The target is the copper chaperone CopZ from Bacteria; the sequence shown may be one domain of it.

Target sequence: MEKVKLNVKGMSCQHCVKAVESALEAIDGVSSVKVKLSSGTAVVLYDGAKTNVGALKAAINAQGYQAE

Starting antibody Fv, VH then VL: VH: QVQLVQSGAELKKPGSSVKVSCKASGYIDEFMSINWVKQAPGQGLEWIGRIYLDDGRTHYNQDFKDKATLTVDKSTNTAYMELSSLRSEDTAVYYCARTERRGLYDWGQGTLVTVSS VL: DIQMTQSPSTLSASVGDRVTITCKASENIGSRLSWYQQKPGKAPKLLIYGGSNLHTGVPSRFSGSGSGTDFTLTISSLQPDDFATYYCGQARKLPYTFGQGTKVEVK

Co-folded model of the target and the binder:
Amino acid sequence: MEKVKLNVKGMSCQHCVKAVESALEAIDGVSSVKVKLSSGTAVVLYDGAKTNVGALKAAINAQGYQAE
Amino acid sequence: QVQLVQSGAELKKPGSSVKVSCKASGYIDEFMSINWVKQAPGQGLEWIGRIYLDDGRTHYNQDFKDKATLTVDKSTNTAYMELSSLRSEDTAVYYCARTERRGLYDWGQGTLVTVSS
Amino acid sequence: DIQMTQSPSTLSASVGDRVTITCKASENIGSRLSWYQQKPGKAPKLLIYGGSNLHTGVPSRFSGSGSGTDFTLTISSLQPDDFATYYCGQARKLPYTFGQGTKVEVK
């Protein structure tokens, strides 16, 4: 299991938080997701054999937010 | 290892409310979330929602959004579920359970809530 | 919501039998399926996570297989301790949902 903290720009409400959480949780290999609106961050626990940080960022971008 | 200990059985009248507790002990991290699961007598399992212990953020099953309210007391690592406007169909055993690797790994012993007039 | 359909609902078996329980998801859930065992008056207990991973302390006669929509729990040689109700549960998306259960009882 690997852990990454991503900065997510453009989240302005709890609906945005839930959308990002749902998109990340849908990725095969993602074990745990925690998105915080106040700090604009997403912390993800994942299986590096099944996914990677690039795929996590792409899922956030697909929701209309910028991940760093 | 995490242990979950729930509050005792409750006998309630229709229209009242009840608050069930679930105390977590052992290793607790930032991903610690407590799920609540309903099991009516002789029935299967129904997920109510979950709450993160560190910041109290919640996710609800839409079917329970107006019935259940989840809260936490971080200082005691205790999650709470309050059921409002109790009706006879709310009679069930309610479990708390910890999520890990997308499964419910550690379960509380269950709390029987009985609603009768 | 993702519907989980277990079969059979009830299964009569003898000690030593090979027992197979199936679980079908209404949409692709990848490998995000768990199996639980429950005995009367007790909380459910995790057996299998991620479709096929044996939880710590679970006897090796239990195994899980499948991915996508079709999943199977197998008990290779049924023991007296295995008479119980079994549930599958998906954690692909919220709300988490469970199968209706399979009661394994003495023949």
């Amino acid at each position: 299991m690997e852990k990454v903290k991503l900065n997510v720009k453009g989240m302005s409400c709890q609906h945005c938080v839930k959308a990002v959480e749902s998109a990340l949780e849908a990725i095969d290999g993602v074990s745990s997701v925690k998105v915080k609106l106040s700090s604009g961050t997403a912390v993800v626990l994942y299986d590096g054999a099944k996914t990677n940080v690039g795929a996590l960022k792409a899922a956030i971008n697909a929701q209309g937010y910028q991940a760093e | 290892q995490v242990q979950l200990v729930q509050s005792g059985a409750e006998l309630k009248k229709p229209g009242s409310s009840v608050k069930v507790s679930c105390k977590a002990s052992g290793y607790i991290d930032e991903f610690m979330s407590i799920n609540w699961v309903k099991q009516a007598p002789g029935q299967g399992l129904e997920w109510i929602g979950r709450i993160y212990l560190d910041d109290g953020r919640t996710h609800y099953n839409q079917d329970f959004k107006d019935k259940a309210t989840l809260t936490v007391d971080k200082s005691t690592n205790t999650a709470y579920m309050e059921l409002s406007s109790l009706r006879s169909e709310d009679t069930a055993v309610y479990y708390c359970a910890r999520t890990e690797r997308r499964g419910l790994y550690d379960w509380g012993q269950g709390t029987l809530v009985t609603v009768s007039s | 919501d993702i519907q989980m359909t277990q079969s059979p609902s009830t299964l009569s078996a003898s000690v030593g039998d090979r027992v197979t329980i199936t679980c079908k998801a209404s949409e692709n859930i990848g490998s995000r399926l768990s199996w639980y065992q429950q005995k009367p008056g007790k909380a459910p207990k995790l057996l299998i996570y991620g479709g096929s991973n044996l939880h710590t302390g679970v006897p090796s006669r239990f195994s899980g297989s499948g991915s996508g929509t079709d999943f199977t729990l197998t008990i290779s040689s049924l023991q007296p301790d295995d008479f119980a109700t079994y549930y599958c549960g998906q954690a692909r998306k919220l709300p988490y949902t469970f199968g209706q259960g399979t009661k394994v009882e003495v023949k």

Every structure and every binding outcome described here is computed from modelled complexes of target and binder; none is measured.

## Step 1: VH Phe31 and Arg102

The variant carrying VH phenylalanine 31 to tyrosine and VH arginine 102 to isoleucine shows a predicted affinity loss against the baseline, which stays the starting design. Residues are numbered sequentially along each chain, so Phe31 falls in CDR-H1 and Arg102 in CDR-H3. The first mutation adds a hydroxyl to an aromatic ring; the second replaces a long positive side chain with a branched apolar one. Neither the baseline nor the variant is placed reliably on the target, so contacts cannot explain the loss or divide it between the two mutations.

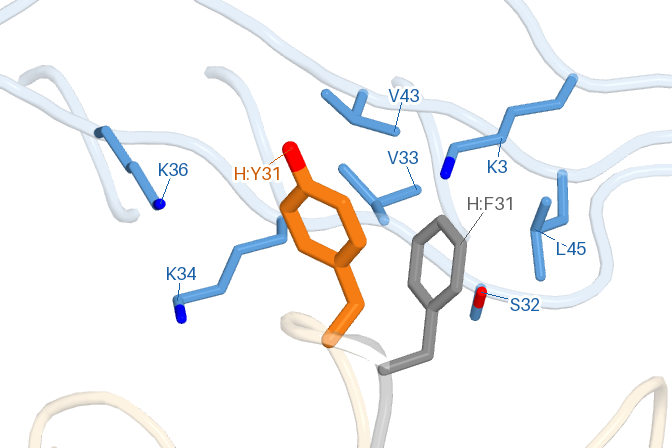
VH phenylalanine 31 to tyrosine, with the old side chain in gray, the new one in orange and target residues including Val33, Lys34, Val43 and Leu45 in blue. Here and below, any dashes link polar atoms that lie close in one sampled model; the text goes by what most predictions agree on, which may be fewer bonds.

## Step 2: VH Glu30 and VL Arg92

With VH glutamate 30 to methionine and VL arginine 92 to methionine in place, the binder appears to match the baseline, which is kept. Glu30 is in CDR-H1 and Arg92 in CDR-L3. Each mutation exchanges a charged side chain for a flexible apolar one, one removing a negative charge and the other a positive charge. The modelled placement remains uncertain before and after, so the predicted parity does not show that either charge is dispensable.

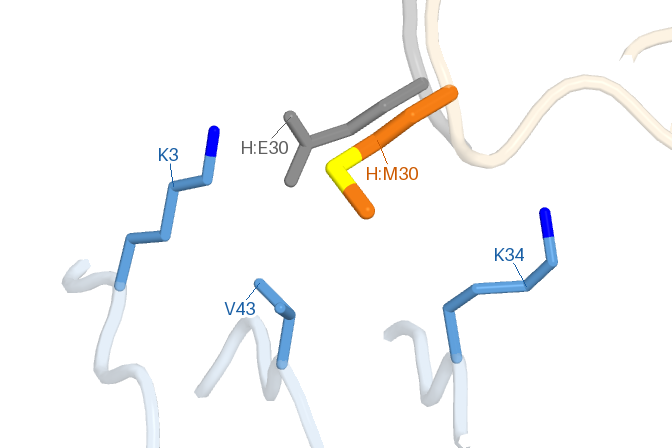
VH glutamate 30 to methionine, drawn with target residues Lys3, Lys34 and Val43.

## Step 3: VH Arg57 and Arg102

Computationally, the binder carrying VH arginine 57 to leucine and VH arginine 102 to methionine binds comparably to the baseline, and the starting design is again retained. Arg57 lies in CDR-H2. In the variant, Leu57 makes only marginal contact with the target's Val35, and Met102 grazes Val30 and Ser31. The old arginines have no dependable placement to compare with these. Such slight contacts may simply add too little to shift the prediction.

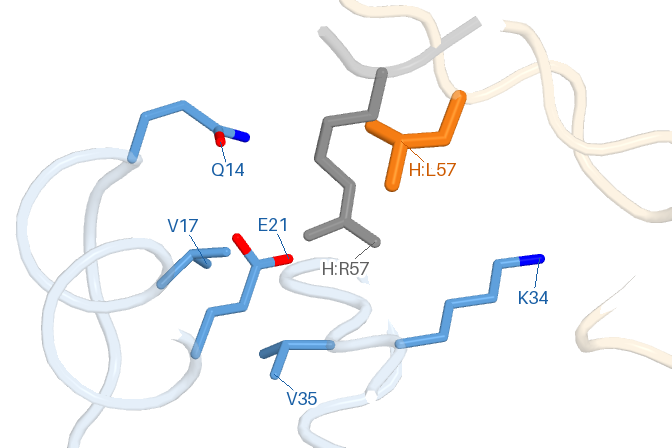
VH arginine 57 to leucine, drawn with target residues Gln14, Val17, Glu21, Lys34 and Val35.

## Step 4: VH Phe31 and Asp54

The variant with VH phenylalanine 31 to leucine and VH aspartate 54 to glycine has a predicted affinity loss, so the baseline does not change. Leucine keeps position 31 apolar but removes the aromatic ring. Glycine at position 54, in CDR-H2, removes both the side chain and its negative charge. No trustworthy contacts are available on either side of the comparison, and the loss cannot be assigned to one mutation.

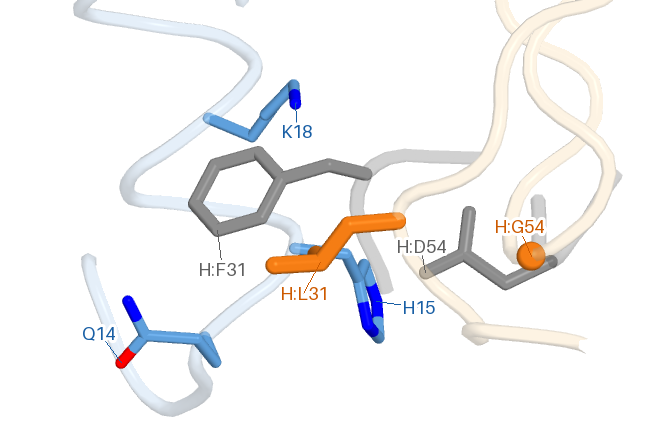
VH phenylalanine 31 to leucine and aspartate 54 to glycine, with the old binder laid onto the new pose and target residues Gln14, His15 and Lys18 drawn.

## Step 5: VH Arg102 and VL Arg92

With VH arginine 102 to lysine and VL arginine 92 to threonine in place, the binder appears to underperform the baseline, and neither mutation is carried forward. Lysine preserves the positive charge in CDR-H3, while threonine replaces the charged CDR-L3 side chain with a short polar one. Again the model does not settle how these residues meet the target, so the cause of the predicted loss stays open.

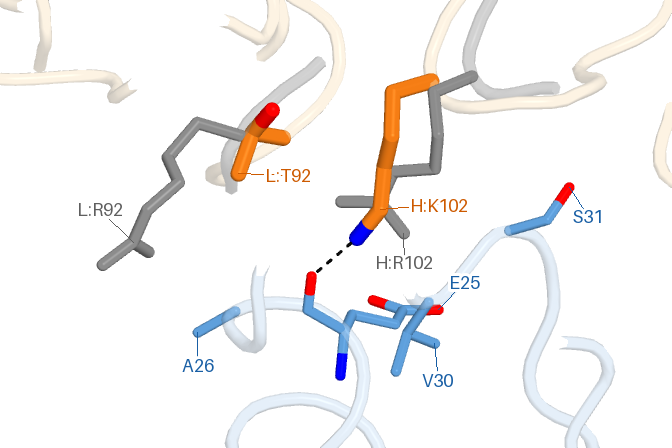
VH arginine 102 to lysine and VL arginine 92 to threonine, drawn with target residues Glu25, Ala26, Val30 and Ser31.

## Step 6: VH Arg102 and Gly103

Computationally, the binder carrying VH arginine 102 to methionine and VH glycine 103 to alanine binds favorably compared with the baseline; both mutations are carried forward. Met102 now rests against the target's Glu25, while Ala103, its neighbour in CDR-H3, has no lasting contact. Methionine's long, flexible side chain may suit this site by packing along the glutamate. Still, the same methionine gave only predicted parity beside leucine 57, and alanine 103 is never tested alone, so the gain belongs to the pair.

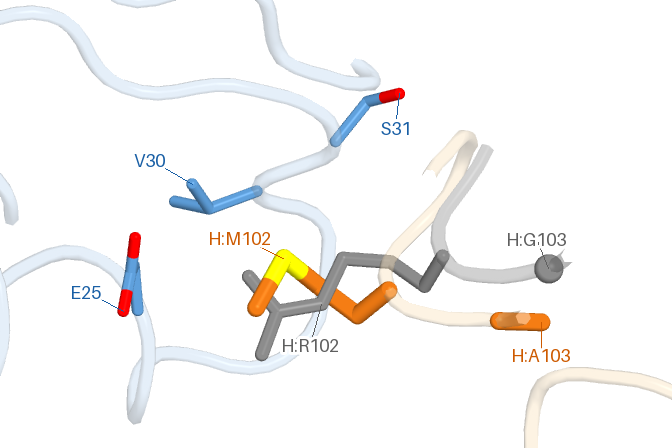
VH arginine 102 to methionine and glycine 103 to alanine, drawn with target residues Glu25, Val30 and Ser31.

## Step 7: VH Arg50 and Asp54

The variant with VH arginine 50 to tyrosine and VH aspartate 54 to glutamate has a large predicted affinity loss, so the new baseline stands. In that baseline, both CDR-H2 residues hold salt bridges: Arg50 with the target's Glu25, and Asp54 with Lys34. Tyrosine cannot replace arginine's positive charge. Glutamate keeps the negative charge of aspartate but is longer. Neither new side chain is placed with confidence, and losing the charge at position 50 is a plausible, though not isolated, contributor.

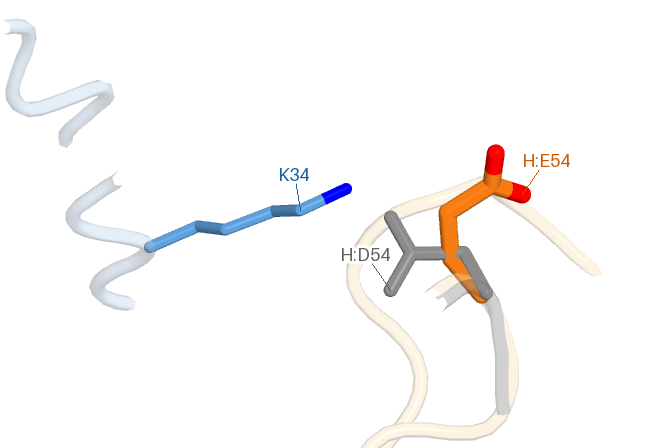
VH aspartate 54 to glutamate, with the variant laid onto the earlier design's pose and target residue Lys34 drawn.

## Step 8: VH Asp54, Arg101 and VL Arg92

With VH aspartate 54 to glutamate, VH arginine 101 to glutamate and VL arginine 92 to lysine in place, the binder appears to underperform the baseline by a wide margin; all three are dropped. Before the change, Asp54 forms a salt bridge with Lys34. Arg101, in CDR-H3, packs against Met1 and bonds to Ser31 through its own backbone, while VL Arg92 lies against Ala26. In the variant, none of these positions has a dependable placement. Reversing the charge at 101 may disturb the loop, but the three mutations cannot be separated.

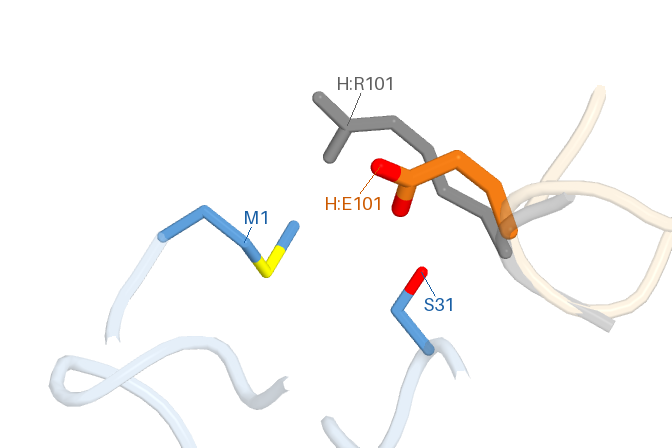
VH arginine 101 to glutamate, drawn with target residues Met1 and Ser31.

## Step 9: VL Gly30, Arg32 and Arg92

Computationally, the binder carrying VL glycine 30 to valine, VL arginine 32 to lysine and VL arginine 92 to lysine binds far more favorably than the baseline, and all three mutations are carried forward. In CDR-L1, Val30 gains packing against the target's Asp28. Lys32 keeps the side-chain hydrogen bonds that Arg32 made to the backbone of Glu25, Ile27 and Val30, and adds contact with Ala26. Lys92 still packs on Ala26.

Elsewhere, VH Tyr52 in CDR-H2 gains a hydrogen bond to Glu21 and packing on Glu21 and Lys34. VH Glu30 loses a backbone hydrogen bond to Lys34, and VL Ser31 loses its bond to Asp28. Lysine appears able to do arginine's work at position 32, but the large predicted gain belongs to the set.

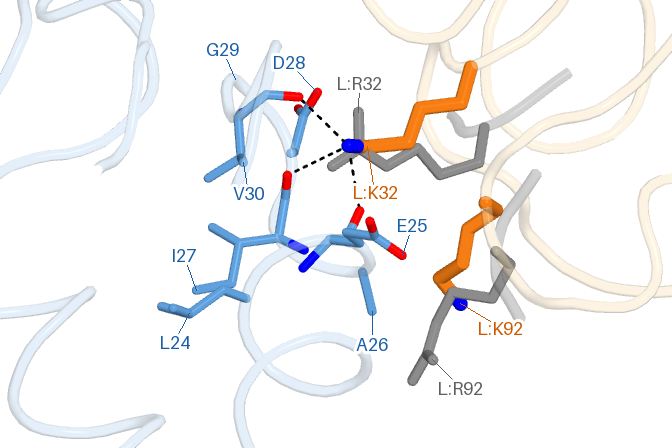
VL arginine 32 to lysine and arginine 92 to lysine, drawn with target residues including Glu25, Ala26, Ile27, Asp28 and Val30.

## Step 10: VH Phe31 and Tyr52

The variant with VH phenylalanine 31 to tyrosine and VH tyrosine 52 to glutamate shows a predicted affinity loss; the baseline is kept. Phe31 had packed across Ser32, Val33, Lys34, Val43 and Leu45, but Tyr31 keeps only Lys34 and Val43. Tyr52 had bonded to Glu21 and packed on Glu21 and Lys34, whereas Glu52 puts a second negative charge near Glu21. That repulsion is a likely contributor. VH Glu30 also exchanges its salt bridge with Lys3 for one with Lys36, and VH Asp55 loses its salt bridge with Lys34.

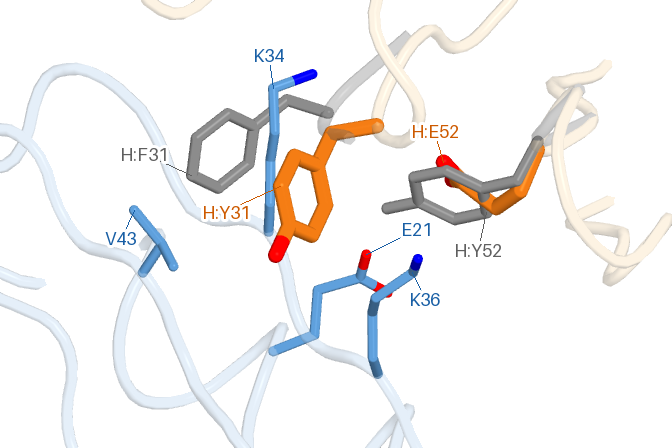
VH phenylalanine 31 to tyrosine and tyrosine 52 to glutamate, with the old binder laid onto the new pose and target residues Glu21, Lys34, Lys36 and Val43 drawn.

## Step 11: VH Arg57, His59 and VL Ser31

With VH arginine 57 to lysine, VH histidine 59 to arginine and VL serine 31 to asparagine in place, the binder appears to underperform the baseline heavily, and the baseline remains. Arg57 had packed on Val17 and formed a salt bridge with Glu21, though it also sat near the like-charged Lys34. His59 had packed on Lys18 and bonded to Glu21. VL Ser31 only skimmed Asp28 and Lys50. The variant's placement is no longer reliable. An arginine at 59 might repel Lys18, but the result does not isolate that effect.

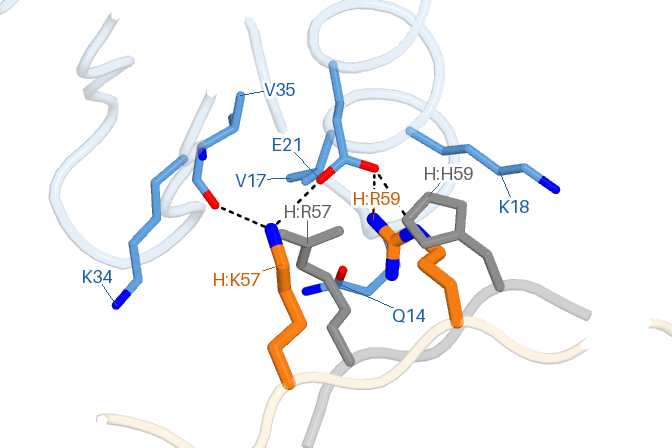
VH arginine 57 to lysine and histidine 59 to arginine, drawn with target residues including Val17, Lys18, Glu21 and Lys34.

## Step 12: VH Thr58 and VL Lys32

Computationally, the binder carrying VH threonine 58 to aspartate and VL lysine 32 to leucine binds much less favorably than the baseline, so neither mutation is kept. Thr58, in CDR-H2, had bonded to Lys18 through its backbone. Lys32 had used its side chain to bond to the backbone of Glu25, Ile27 and Val30. Leucine has no polar group to make those bonds, which probably contributes to the loss. The modelled pose is too uncertain to show what Asp58 does.

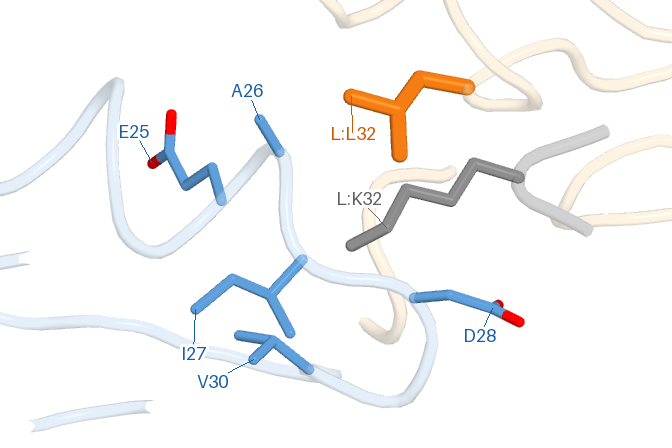
VL lysine 32 to leucine, drawn with target residues Glu25, Ala26, Ile27, Asp28 and Val30.

## Step 13: VH Phe31 and Arg101

The variant with VH phenylalanine 31 to tyrosine and VH arginine 101 to serine has a large predicted affinity loss, leaving the baseline in place. Tyr31 keeps most of the old packing and adds Lys3, but gives up Val33. Arg101 had only light contact with Met1 and Ser31; Ser101 forms a backbone-to-backbone hydrogen bond with Ser31. Meanwhile, VH Tyr52 and His59 both lose their hydrogen bonds to Glu21. Those lost polar contacts may account for part of the result, though the local changes look too modest to explain its full size.

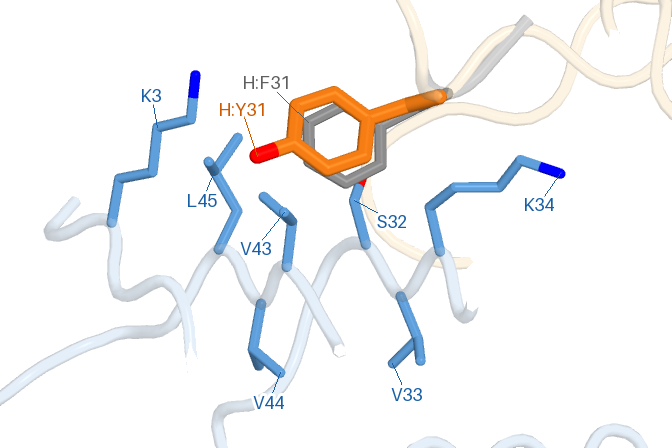
VH phenylalanine 31 to tyrosine, drawn with target residues including Lys3, Val33, Lys34, Val43 and Leu45.

## Step 14: VH Tyr52, Arg101 and Met102

With VH tyrosine 52 to asparagine, VH arginine 101 to glutamine and VH methionine 102 to leucine in place, the binder appears to underperform the baseline by a large margin, and nothing is carried forward. Asn52 retains only faint contact with Glu21 and Lys34, without tyrosine's hydrogen bond. Gln101 packs on Ser31. Leu102 still packs on Glu25 and forms a backbone-to-backbone bond with Ser31, while VL Lys32 gains packing on Ile27. The smaller, non-aromatic residue at 52 is a reasonable suspect, but only one of three.

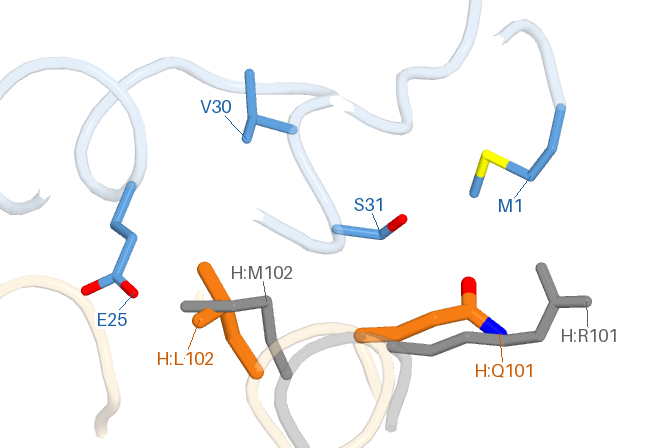
VH methionine 102 to leucine and arginine 101 to glutamine, drawn with target residues Met1, Glu25, Val30 and Ser31.

## Step 15: VH Tyr52 and VL Lys32

Computationally, the binder carrying VH tyrosine 52 to aspartate and VL lysine 32 to glutamate binds far less favorably than the baseline, which is retained. Both mutations introduce negative charge close to target acids: position 52 had met Glu21, and VL position 32 had reached the backbone at Glu25. Repulsion is therefore a plausible reason for the loss. The variant has no reliable placement to confirm it.

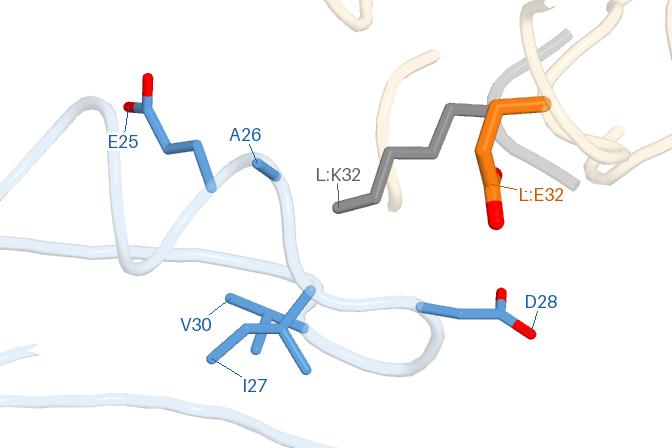
VL lysine 32 to glutamate, drawn with target residues Glu25, Ala26, Ile27, Asp28 and Val30.

## Step 16: VH Phe31, Asp54 and VL Ser31

The variant with VH phenylalanine 31 to glutamate, VH aspartate 54 to alanine and VL serine 31 to asparagine has a large predicted affinity loss, and the baseline stands. Phe31 had covered a patch that includes Val33, Val43 and Leu45, a poor setting for a charged glutamate. Asp54 had formed a salt bridge with Lys34, which alanine cannot make. VL Ser31 had offered only slight contact. The first two changes both fit a loss, but their shares are unknown because the new pose is unreliable.

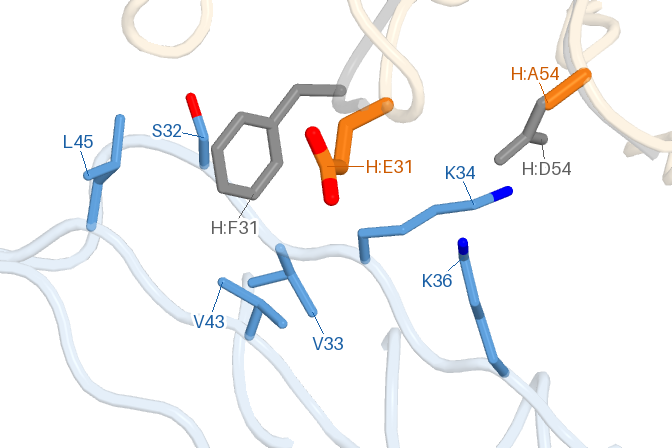
VH phenylalanine 31 to glutamate and aspartate 54 to alanine, with the variant laid onto the earlier design's pose and target residues including Val33, Lys34, Val43 and Leu45 drawn.

## Step 17: VH Arg57 and Arg101

With VH arginine 57 to leucine and VH arginine 101 to tyrosine in place, the binder appears to outbind the baseline by a large margin, and both mutations are carried forward. Leu57 gives up Arg57's salt bridge with Glu21 and its packing on Val17, but packs on Lys18 and no longer places a positive charge near Lys34. Tyr101 packs on Met1, where Arg101 made only light contact. VH Glu30 also gains packing on Val43. VH Tyr52 gains a side-chain bond to the backbone of Val33 while losing its packing on Glu21. Relief of repulsion at 57 and better packing at 101 may both help; the pair does not separate them.

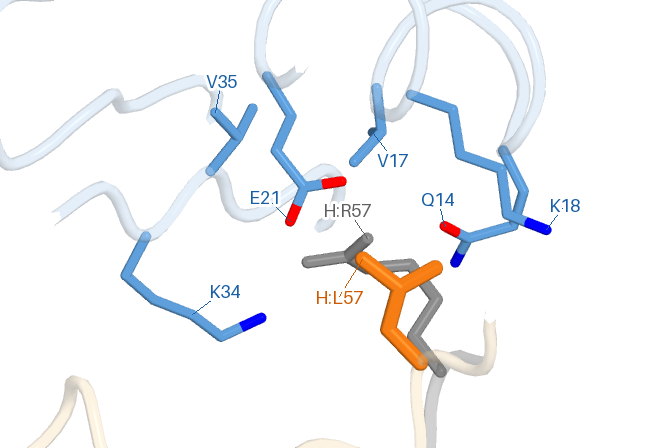
VH arginine 57 to leucine, drawn with target residues including Val17, Lys18, Glu21, Lys34 and Val35.

The variant from step 17 is the overall best design, with a predicted affinity far better than that of the starting Fv.

Final antibody Fv, VH then VL: VH: QVQLVQSGAELKKPGSSVKVSCKASGYIDEFMSINWVKQAPGQGLEWIGRIYLDDGLTHYNQDFKDKATLTVDKSTNTAYMELSSLRSEDTAVYYCARTEYMALYDWGQGTLVTVSS VL: DIQMTQSPSTLSASVGDRVTITCKASENIVSKLSWYQQKPGKAPKLLIYGGSNLHTGVPSRFSGSGSGTDFTLTISSLQPDDFATYYCGQAKKLPYTFGQGTKVEVK

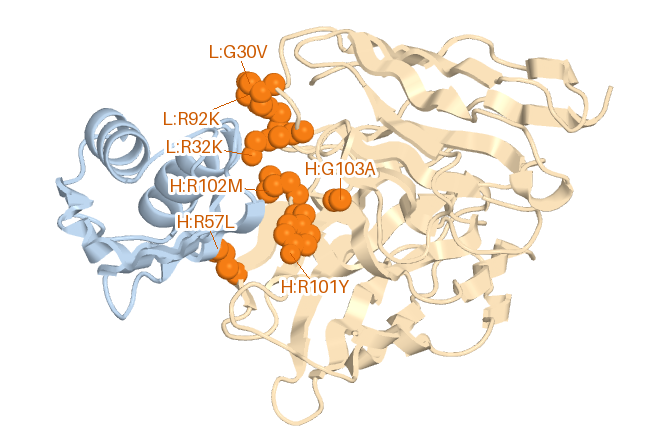
The whole final complex, with the target in pale blue, the binder in pale orange and the side chains that differ from the start shown as orange spheres.

## What this target wants from a binder

The predictions favor a binder that matches charge on CopZ's helices and strands while covering its apolar patch. In VH, Arg50 answers the helix acids Glu21 and Glu25, while Asp54 and Asp55 answer the strand lysines. Every replacement tried at 54, even glutamate, falls in a losing combination, so aspartate is the safer choice there. Glu30 pairs with Lys3.

VH position 31 favors phenylalanine against Val33, Val43 and Leu45; tyrosine, leucine and glutamate all appear only in losing combinations. Position 52 favors tyrosine, which can both pack and hydrogen-bond. The acids and the asparagine tried there accompany losses, and an acid beside Glu21 is best avoided.

At VH position 57, leucine is the better-supported choice in the later design, although it gave only parity at the start. At 101, tyrosine accompanies a gain, whereas glutamate, serine and glutamine accompany losses. Methionine at 102 is favored with less certainty, because its results depend on its partners. His59 and the backbone of Thr58 also meet the helix, and their replacements were tested only in losing groups.

In VL, position 32 favors a long, positively charged side chain that can reach the target's backbone; leucine and glutamate are poor prospects. Valine 30 and lysine 92 support the same edge, but their separate value is untested. Because the mutations were always combined, these preferences are best treated as starting points for single-mutation tests, not as settled rules.